Engineer: The binder covers a patch of strands, neighbouring loops and helix on a winged helix DNA-binding protein from Solirubrobacterales.

The target sequence is MLDDAVRASAVPDGLQAVDAEALVALAGFASGRRIEDLRGALALSQPGGAHLVSRLERAGLARRARDPDDGRGVLVHLTPAGRRAAERIVDARGAAIRELVGPLSDAEQRTLLRVLDRVLHEQTTGRLHARRICRMCDPDACGHPDRCPVTRRADEIEGATGIQR

The starting minibinder is MVLQFKSQKEAREYAEEAIDEIIKEYGEDEGDVEVDYDMDPDGNEIVYLYFPGKNRLIIIYIYPDGRLEIGDYELIN

Backbone model:
């Protein structure tokens, strides 16, 4: 429903909906992301991750780079066009959410947030799972790390010394 | 490369001069540069210098605590 609306309204021609998720995920990491980390966050196989990156490169939205900290590693960076595409997707998500919740009263919106907070907290099974959930998250909105229900649950399960987001 | 300044303003001023020199070095010789600027919710300023003709991406981070960090990435064809 919401996912379909975002995919329909913001996906550049010749790209899949998961490509939009990749653009947003990459926008949060100016120094780039390793392909392995990106595909893990998107729940993609190794070939699926490679195909996604190739689609973004052909579209001029991303480029592969050598990882300066690991000579065998490959990073994925957004181009300026890719950053603009990610901004459009985020804006479309915001607009779609406002349209969905706009008819609700303030009290109903607060109740919805409380219910979603509980659902996210209960559905989180560990730090790796938390990262997959958070690929669509706005850290300012959720209060990461202190108020974020997903981070708190991951901390409860694995302790604060686990891998941070 | 990481440098430390007394303030974010001083780091930004240094970064502006460094950006001009980098663009002059690469942009005059072999290709166009695309410059992009961003600021994240924590107040970190990020400047992207994209040189497609040189297969380089240079990222400059300007932190609120006065740190300046420069990343230089070789893009793969």
């Amino acid at each position: 429903m919401l996912d379909d609306a975002v995919r329909a309204s913001a996906v550049p021609d010749g790209l899949q909906a998961v490509d939009a998720e990749a653009l947003v995920a990459l926008a949060g990491f100016a120094s780039g992301r390793r392909i392995e980390d990106l595909r893990g966050a998107l729940a993609l196989s190794q070939p699926g991750g490679a195909h996604l990156v190739s689609r973004l490169e052909r579209a001029g939205l991303a480029r592969r780079a050598r990882d300066p900290d690991d000579g065998r590693g490959v990073l994925v960076h957004l181009t300026p066009a890719g950053r603009r595409a990610a901004e459009r997707i985020v804006d479309a998500r915001g607009a779609a959410i406002r349209e969905l919740v706009g008819p609700l009263s303030d009290a109903e919106q607060r109740t919805l947030l409380r219910v979603l907070d509980r659902v996210l907290h209960e559905q989180t099974t560990g730090r790796l799972h938390a990262r997959r959930i958070c690929r669509m998250c706005d850290p300012d909105a959720c209060g990461h790390p202190d108020r974020c229900p997903v981070t708190r649950r991951a901390d409860e399960i694995e302790g604060a010394t686990g891998i941070q987001r | 490369m990481v440098l430390q300044f007394k303030s974010q303003k001083e780091a930004r001023e240094y970064a502006e001069e460094a950006i001009d020199e980098i663009i002059k070095e690469y942009g005059e010789d072999e290709g166009d540069v695309e410059v992009d600027y961003d600021m994240d919710p924590d107040g970190n300023e990020i400047v992207y210098l994209y040189f497609p003709g040189k297969n380089r991406l240079i990222i400059i981070y300007i932190y609120p605590d006065g740190r300046l960090e420069i990343g230089d990435y070789e893009l793969i064809n």

Analyst: Its sheet lies across that patch, with backbone hydrogen bonds to target R64 and R66. All structures and binding outcomes here are predicted, not measured.

Engineer: The first step is Y50K. Binder Y50 hydrogen-bonds to target R63 and rests against T79 and P80. Does affinity rise?

Analyst: No, predicted affinity falls, and the binder has no reliable placement. Lysine probably misses the ring's broad surface, and it brings positive charge near an arginine.

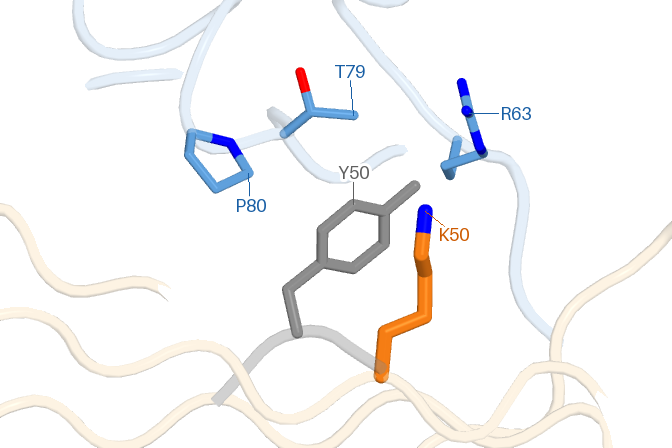
Y50K beside target R63, T79 and P80, with the old side chain gray, the new one orange and target residues blue. In every panel, a dashed line is a polar contact in that particular model; the description keeps to bonds found in a majority of the models.

Engineer: What's the verdict on I59V/L75I/I76L? Binder I59 grazes target A30 and H77, binder L75 meets R63, and I76 lies along R64, A65, R66 and V74.

Analyst: Indifferent: no real predicted change. V59 has no lasting contact, but I75 and L76 keep the same partners, suggesting that similar hydrophobic side chains fit there.

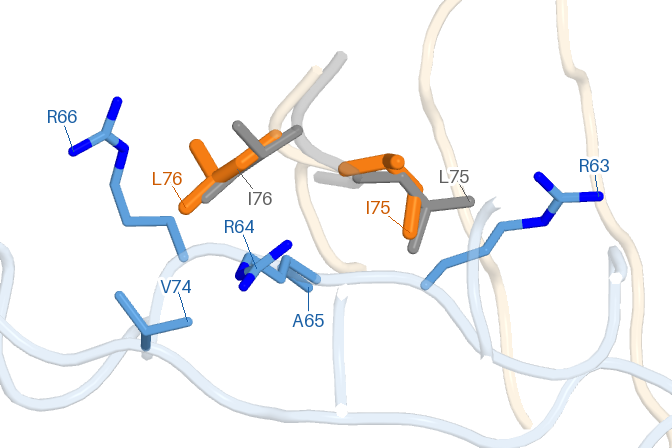
L75I and I76L with target R63 to R66 and V74.

Engineer: Binder Y61 touches target A30. Does Y61K strengthen or weaken the complex?

Analyst: It strengthens the modelled complex and becomes the current lead. K61 makes no persistent target contact, so the contacts don't explain the gain.

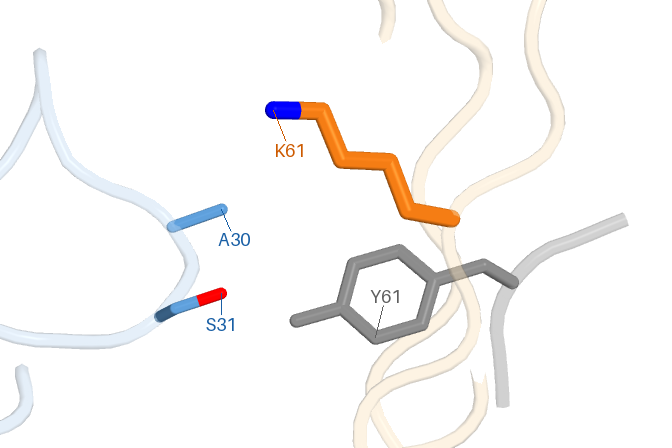
Y61K near target A30 and S31.

Engineer: Binder E34 meets target P80, I46 meets A30, and N77 brushes R63. Is E34D/I46M/N77S an affinity gain?

Analyst: No, predicted affinity drops sharply, leaving no dependable binding geometry. Shortening two side chains and unbranching another may spoil the fit, but no single mutation can be blamed.

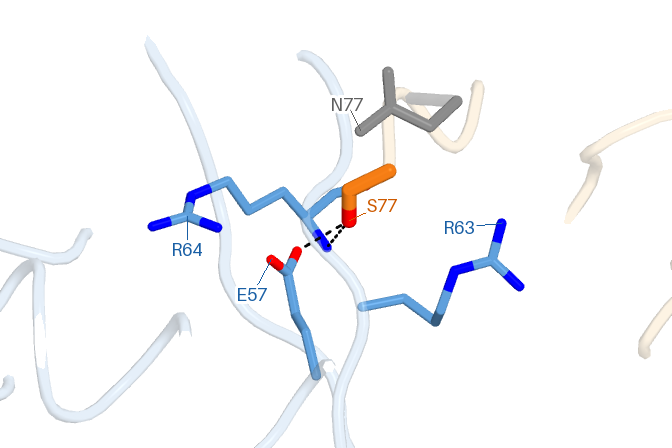
N77S with target E57, R63 and R64.

Engineer: How about Y48F/E74S/L75A? Binder Y48 contacts target A30 and R83, E74 pairs with R66 through backbone and salt bridge, and L75 leans on R63.

Analyst: Unfavorable: much weaker predicted binding, with the placement uncertain. A hydroxyl, a charge and hydrophobic bulk disappear together, and any could matter.

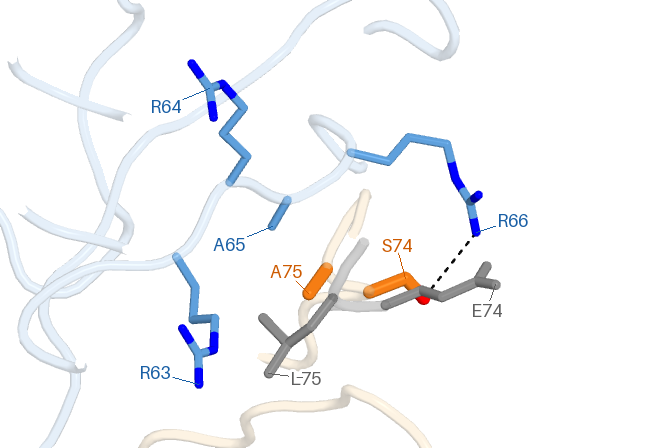
E74S and L75A with target R63 to R66.

Engineer: Binder Y73 sits against target P68, L75 and H77. Does Y73F strengthen or weaken things?

Analyst: Neither, by prediction. Phenylalanine keeps those partners, so the hydroxyl appears dispensable.

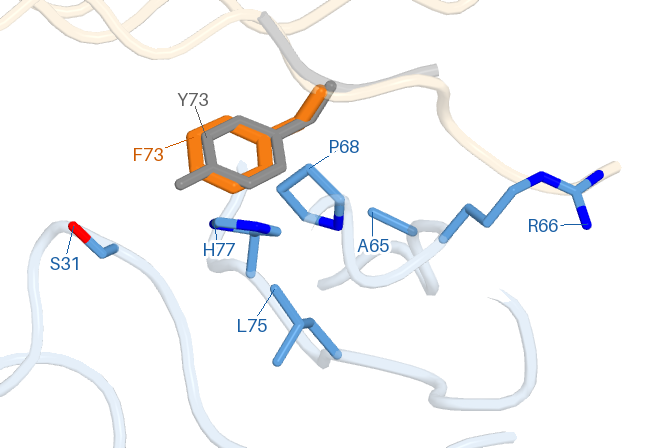
Y73F amid target S31, A65, R66, P68, L75 and H77.

Engineer: Does I46Y, at the binder's contact with target A30, improve affinity?

Analyst: No, it is predicted to be far weaker, and no convincing complex emerges. The ring is probably too bulky for a space that suits isoleucine.

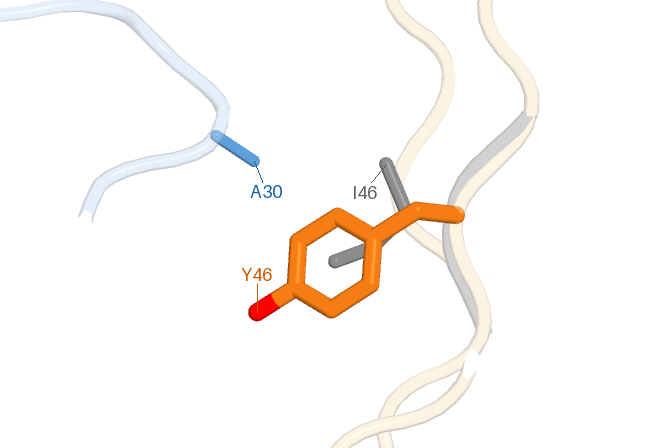
I46Y overlaid on the current lead's pose, beside target A30.

Engineer: What's the call on E34D/I46V/I59P? Binder E34 touches target P80, I46 touches A30, and I59 skims A30, S31 and H77.

Analyst: Unfavorable: predicted binding is far weaker, without a settled pose. Proline removes a backbone hydrogen-bond donor and could disrupt the binder's strand. E34D also appeared in an earlier large loss, but is never tested alone.

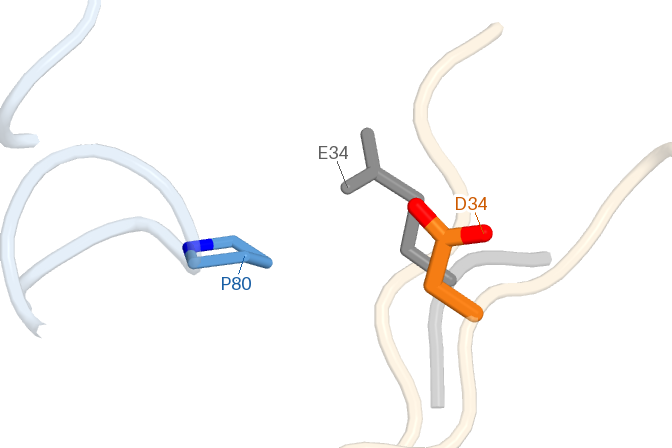
E34D overlaid on the current lead's pose, beside target P80.

Engineer: Binder D38 began with a salt bridge to target R83, but has no stable contact in the current lead. Which way does D38F move the complex?

Analyst: It strengthens it in the prediction and is carried forward. F38 lies against R83, and aromatic rings generally suit arginine's flat, charged end. Binder D36 and Y48 also gain contact with target P80, while Y48 leaves A30.

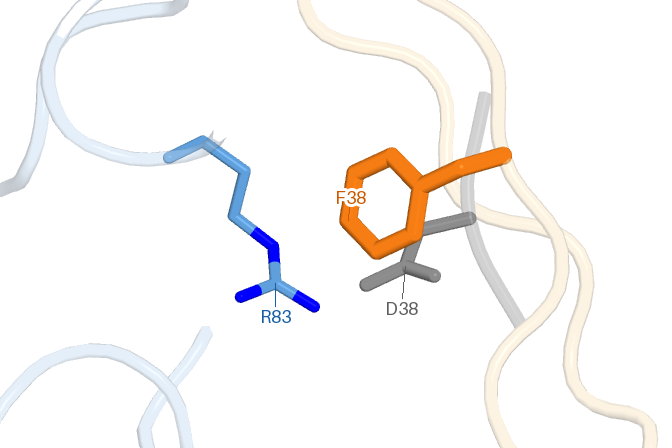
D38F beside target R83.

Engineer: Next is E45A/Y48K/Y50W. Binder E45 has no regular partner, Y48 meets target T79 and P80, and Y50 meets those and R63. Does affinity increase?

Analyst: Yes, computed affinity improves, making this the current lead. W50 gives up the hydrogen bond to R63 but spans target R63 and H77 through P80. K48 hydrogen-bonds to the backbone of target A30, while A45 stays clear. The wider ring and new bond may both help, though their effects aren't separated.

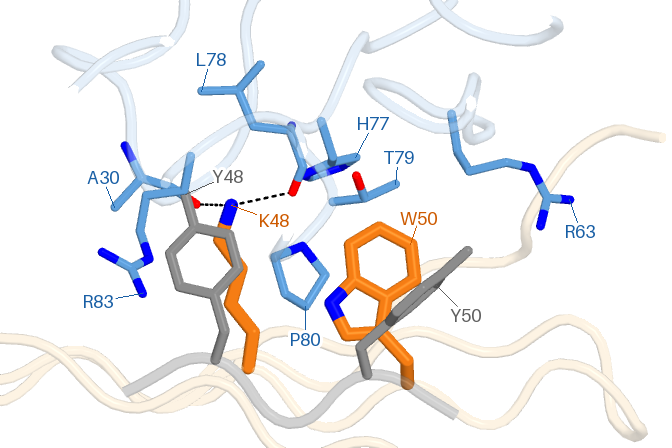
Y48K and Y50W with target A30, R63, H77 to P80 and R83.

Engineer: And the verdict on D42L/D72A/E74R? Binder D42 grazes target R165, D72 grazes P68, and E74 salt-bridges R66.

Analyst: Unfavorable: weaker predicted binding. R74 keeps the backbone bond but puts positive charge beside R66, so repulsion is a plausible contributor. L42 and A72 make only glancing contacts.

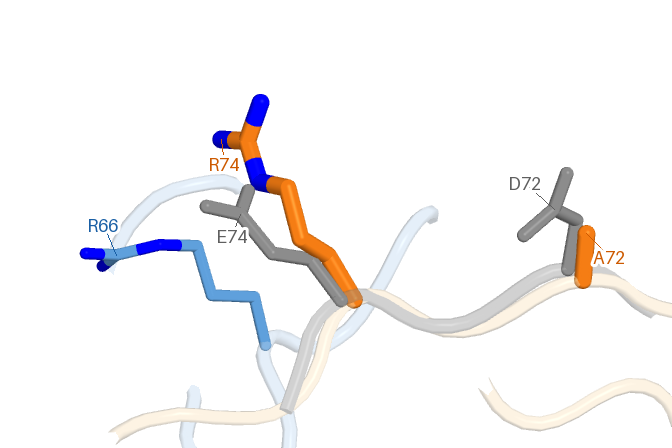
D72A and E74R near target R66.

Engineer: Binder D36 salt-bridges target R83, I59 touches S31, and I76 covers R64 to R66 and V74. Does D36K/I59M/I76Q strengthen or weaken the complex?

Analyst: It greatly weakens the modelled complex, whose arrangement becomes unreliable. Reversing the charge near R83 and making a hydrophobic contact polar are both reasonable suspects.

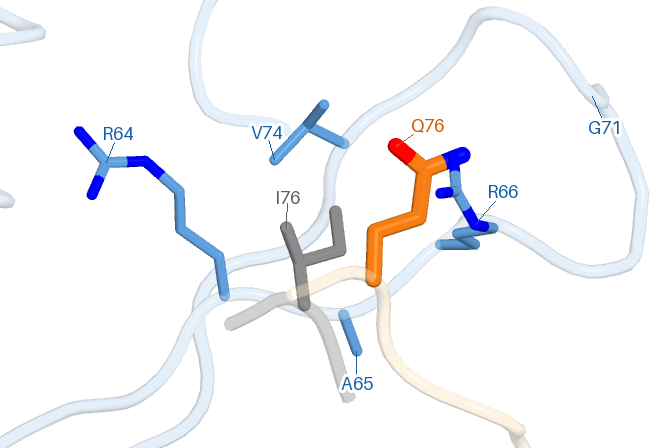
I76Q overlaid on the current lead's pose, with target R64 to R66, G71 and V74.

Engineer: Binder K48 bonds to target A30, while F51 and P52 have no consistent target contact. Is K48Y/F51L/P52N a gain?

Analyst: No, expected affinity falls. Y48 keeps the A30 bond and adds one to target H77, but binder W50 and Y73 lose touch with H77. Tyrosine may displace them, or the other mutations may alter the binder's shape.

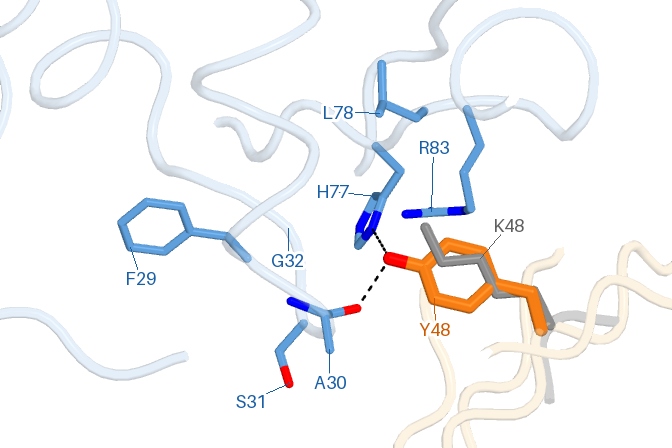
K48Y with target F29 to G32, H77, L78 and R83.

Engineer: Where does F38A/K48S/D72A land? Binder F38 rests on target R83, K48 reaches A30, and D72 brushes P68.

Analyst: Unfavorably, with weaker predicted binding. A38 still touches R83, but S48 and A72 lose their partners, and binder I59 slips off target S31. Smaller side chains probably leave this face underfilled.

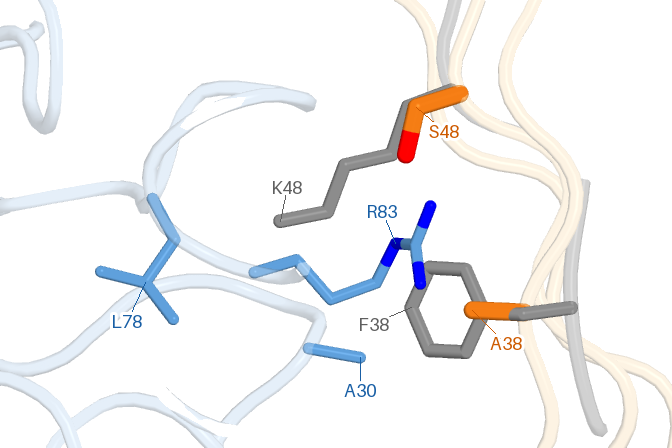
F38A and K48S with target A30, L78 and R83.

Engineer: Binder V2 has no fixed partner, E34 contacts target P80, and N55 skims R63. Does V2T/E34I/N55D tighten or loosen the complex?

Analyst: It is predicted to tighten it, and all three mutations are kept. T2 stays clear, I34 only grazes P80, and D55 only grazes R63. Negative charge near that arginine might help, but the contacts offer no clear explanation.

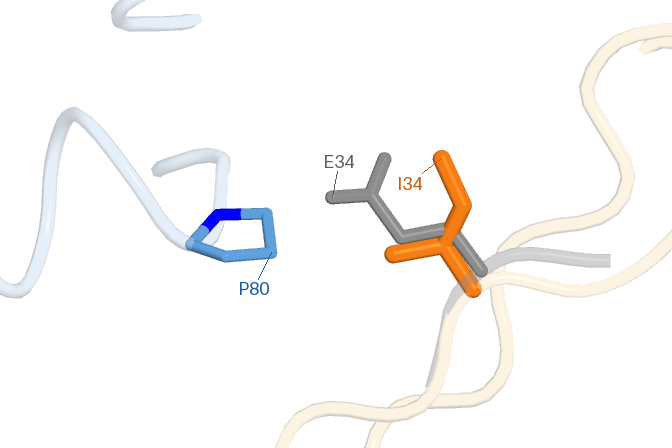
E34I beside target P80.

Engineer: Binder P41 lightly touches target D140. Does P41I raise affinity?

Analyst: No, predicted affinity is about the same. I41 picks up target P139 and H144, but these loop contacts apparently add little, and proline stays.

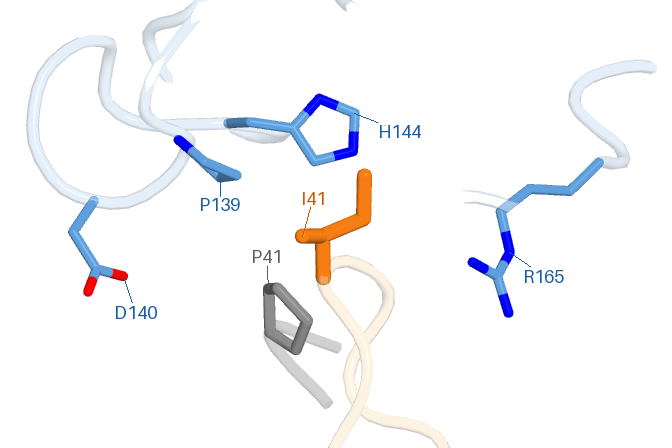
P41I with target P139, D140, H144 and R165.

Engineer: Which design comes out best overall?

Analyst: The one carrying V2T/E34I/D38F/E45A/Y48K/Y50W/N55D/Y61K. It is predicted to bind far better than the start, with a confidently modelled interface.

Its sequence is MTLQFKSQKEAREYAEEAIDEIIKEYGEDEGDVIVDYFMDPDGNAIVKLWFPGKDRLIIIKIYPDGRLEIGDYELIN

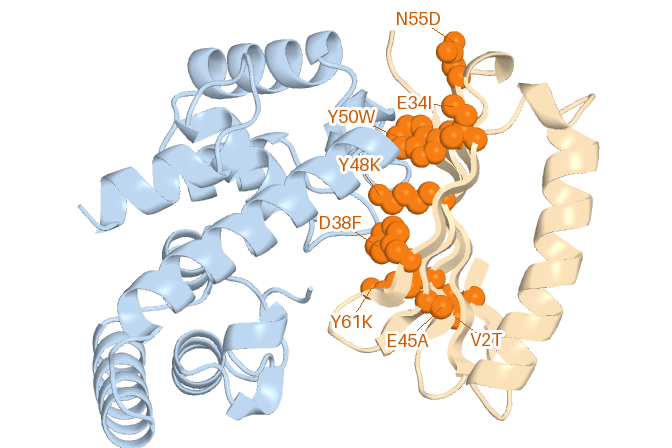
The final complex, target pale blue and binder pale orange, with side chains that differ from the start as orange spheres.

Engineer: So what does this target want from a binder?

Analyst: The predictions favor aromatic and acidic side chains against its arginines. On the binder, that means a broad ring at 50 covering target R63 and H77 through P80, F38 with acidic D36 at target R83, and acidic E74 at target R66.

They also favor keeping the backbone bonds from binder 74 and 76 to target R66 and R64, with leucine or isoleucine at binder 75 and 76. Tyrosine or phenylalanine at binder 73 suits target P68, L75 and H77. Near target A30, the preferred binder has I46 and a long hydrogen-bond donor, K48. Lysine also beats tyrosine at 61, for unclear reasons.

Avoid lysine at binder 50 and tyrosine at 46. With less certainty, because these came in combinations, avoid positive charge at 36 or 74, proline at 59, a polar residue at 76, and very small side chains at 38, 48 or 75.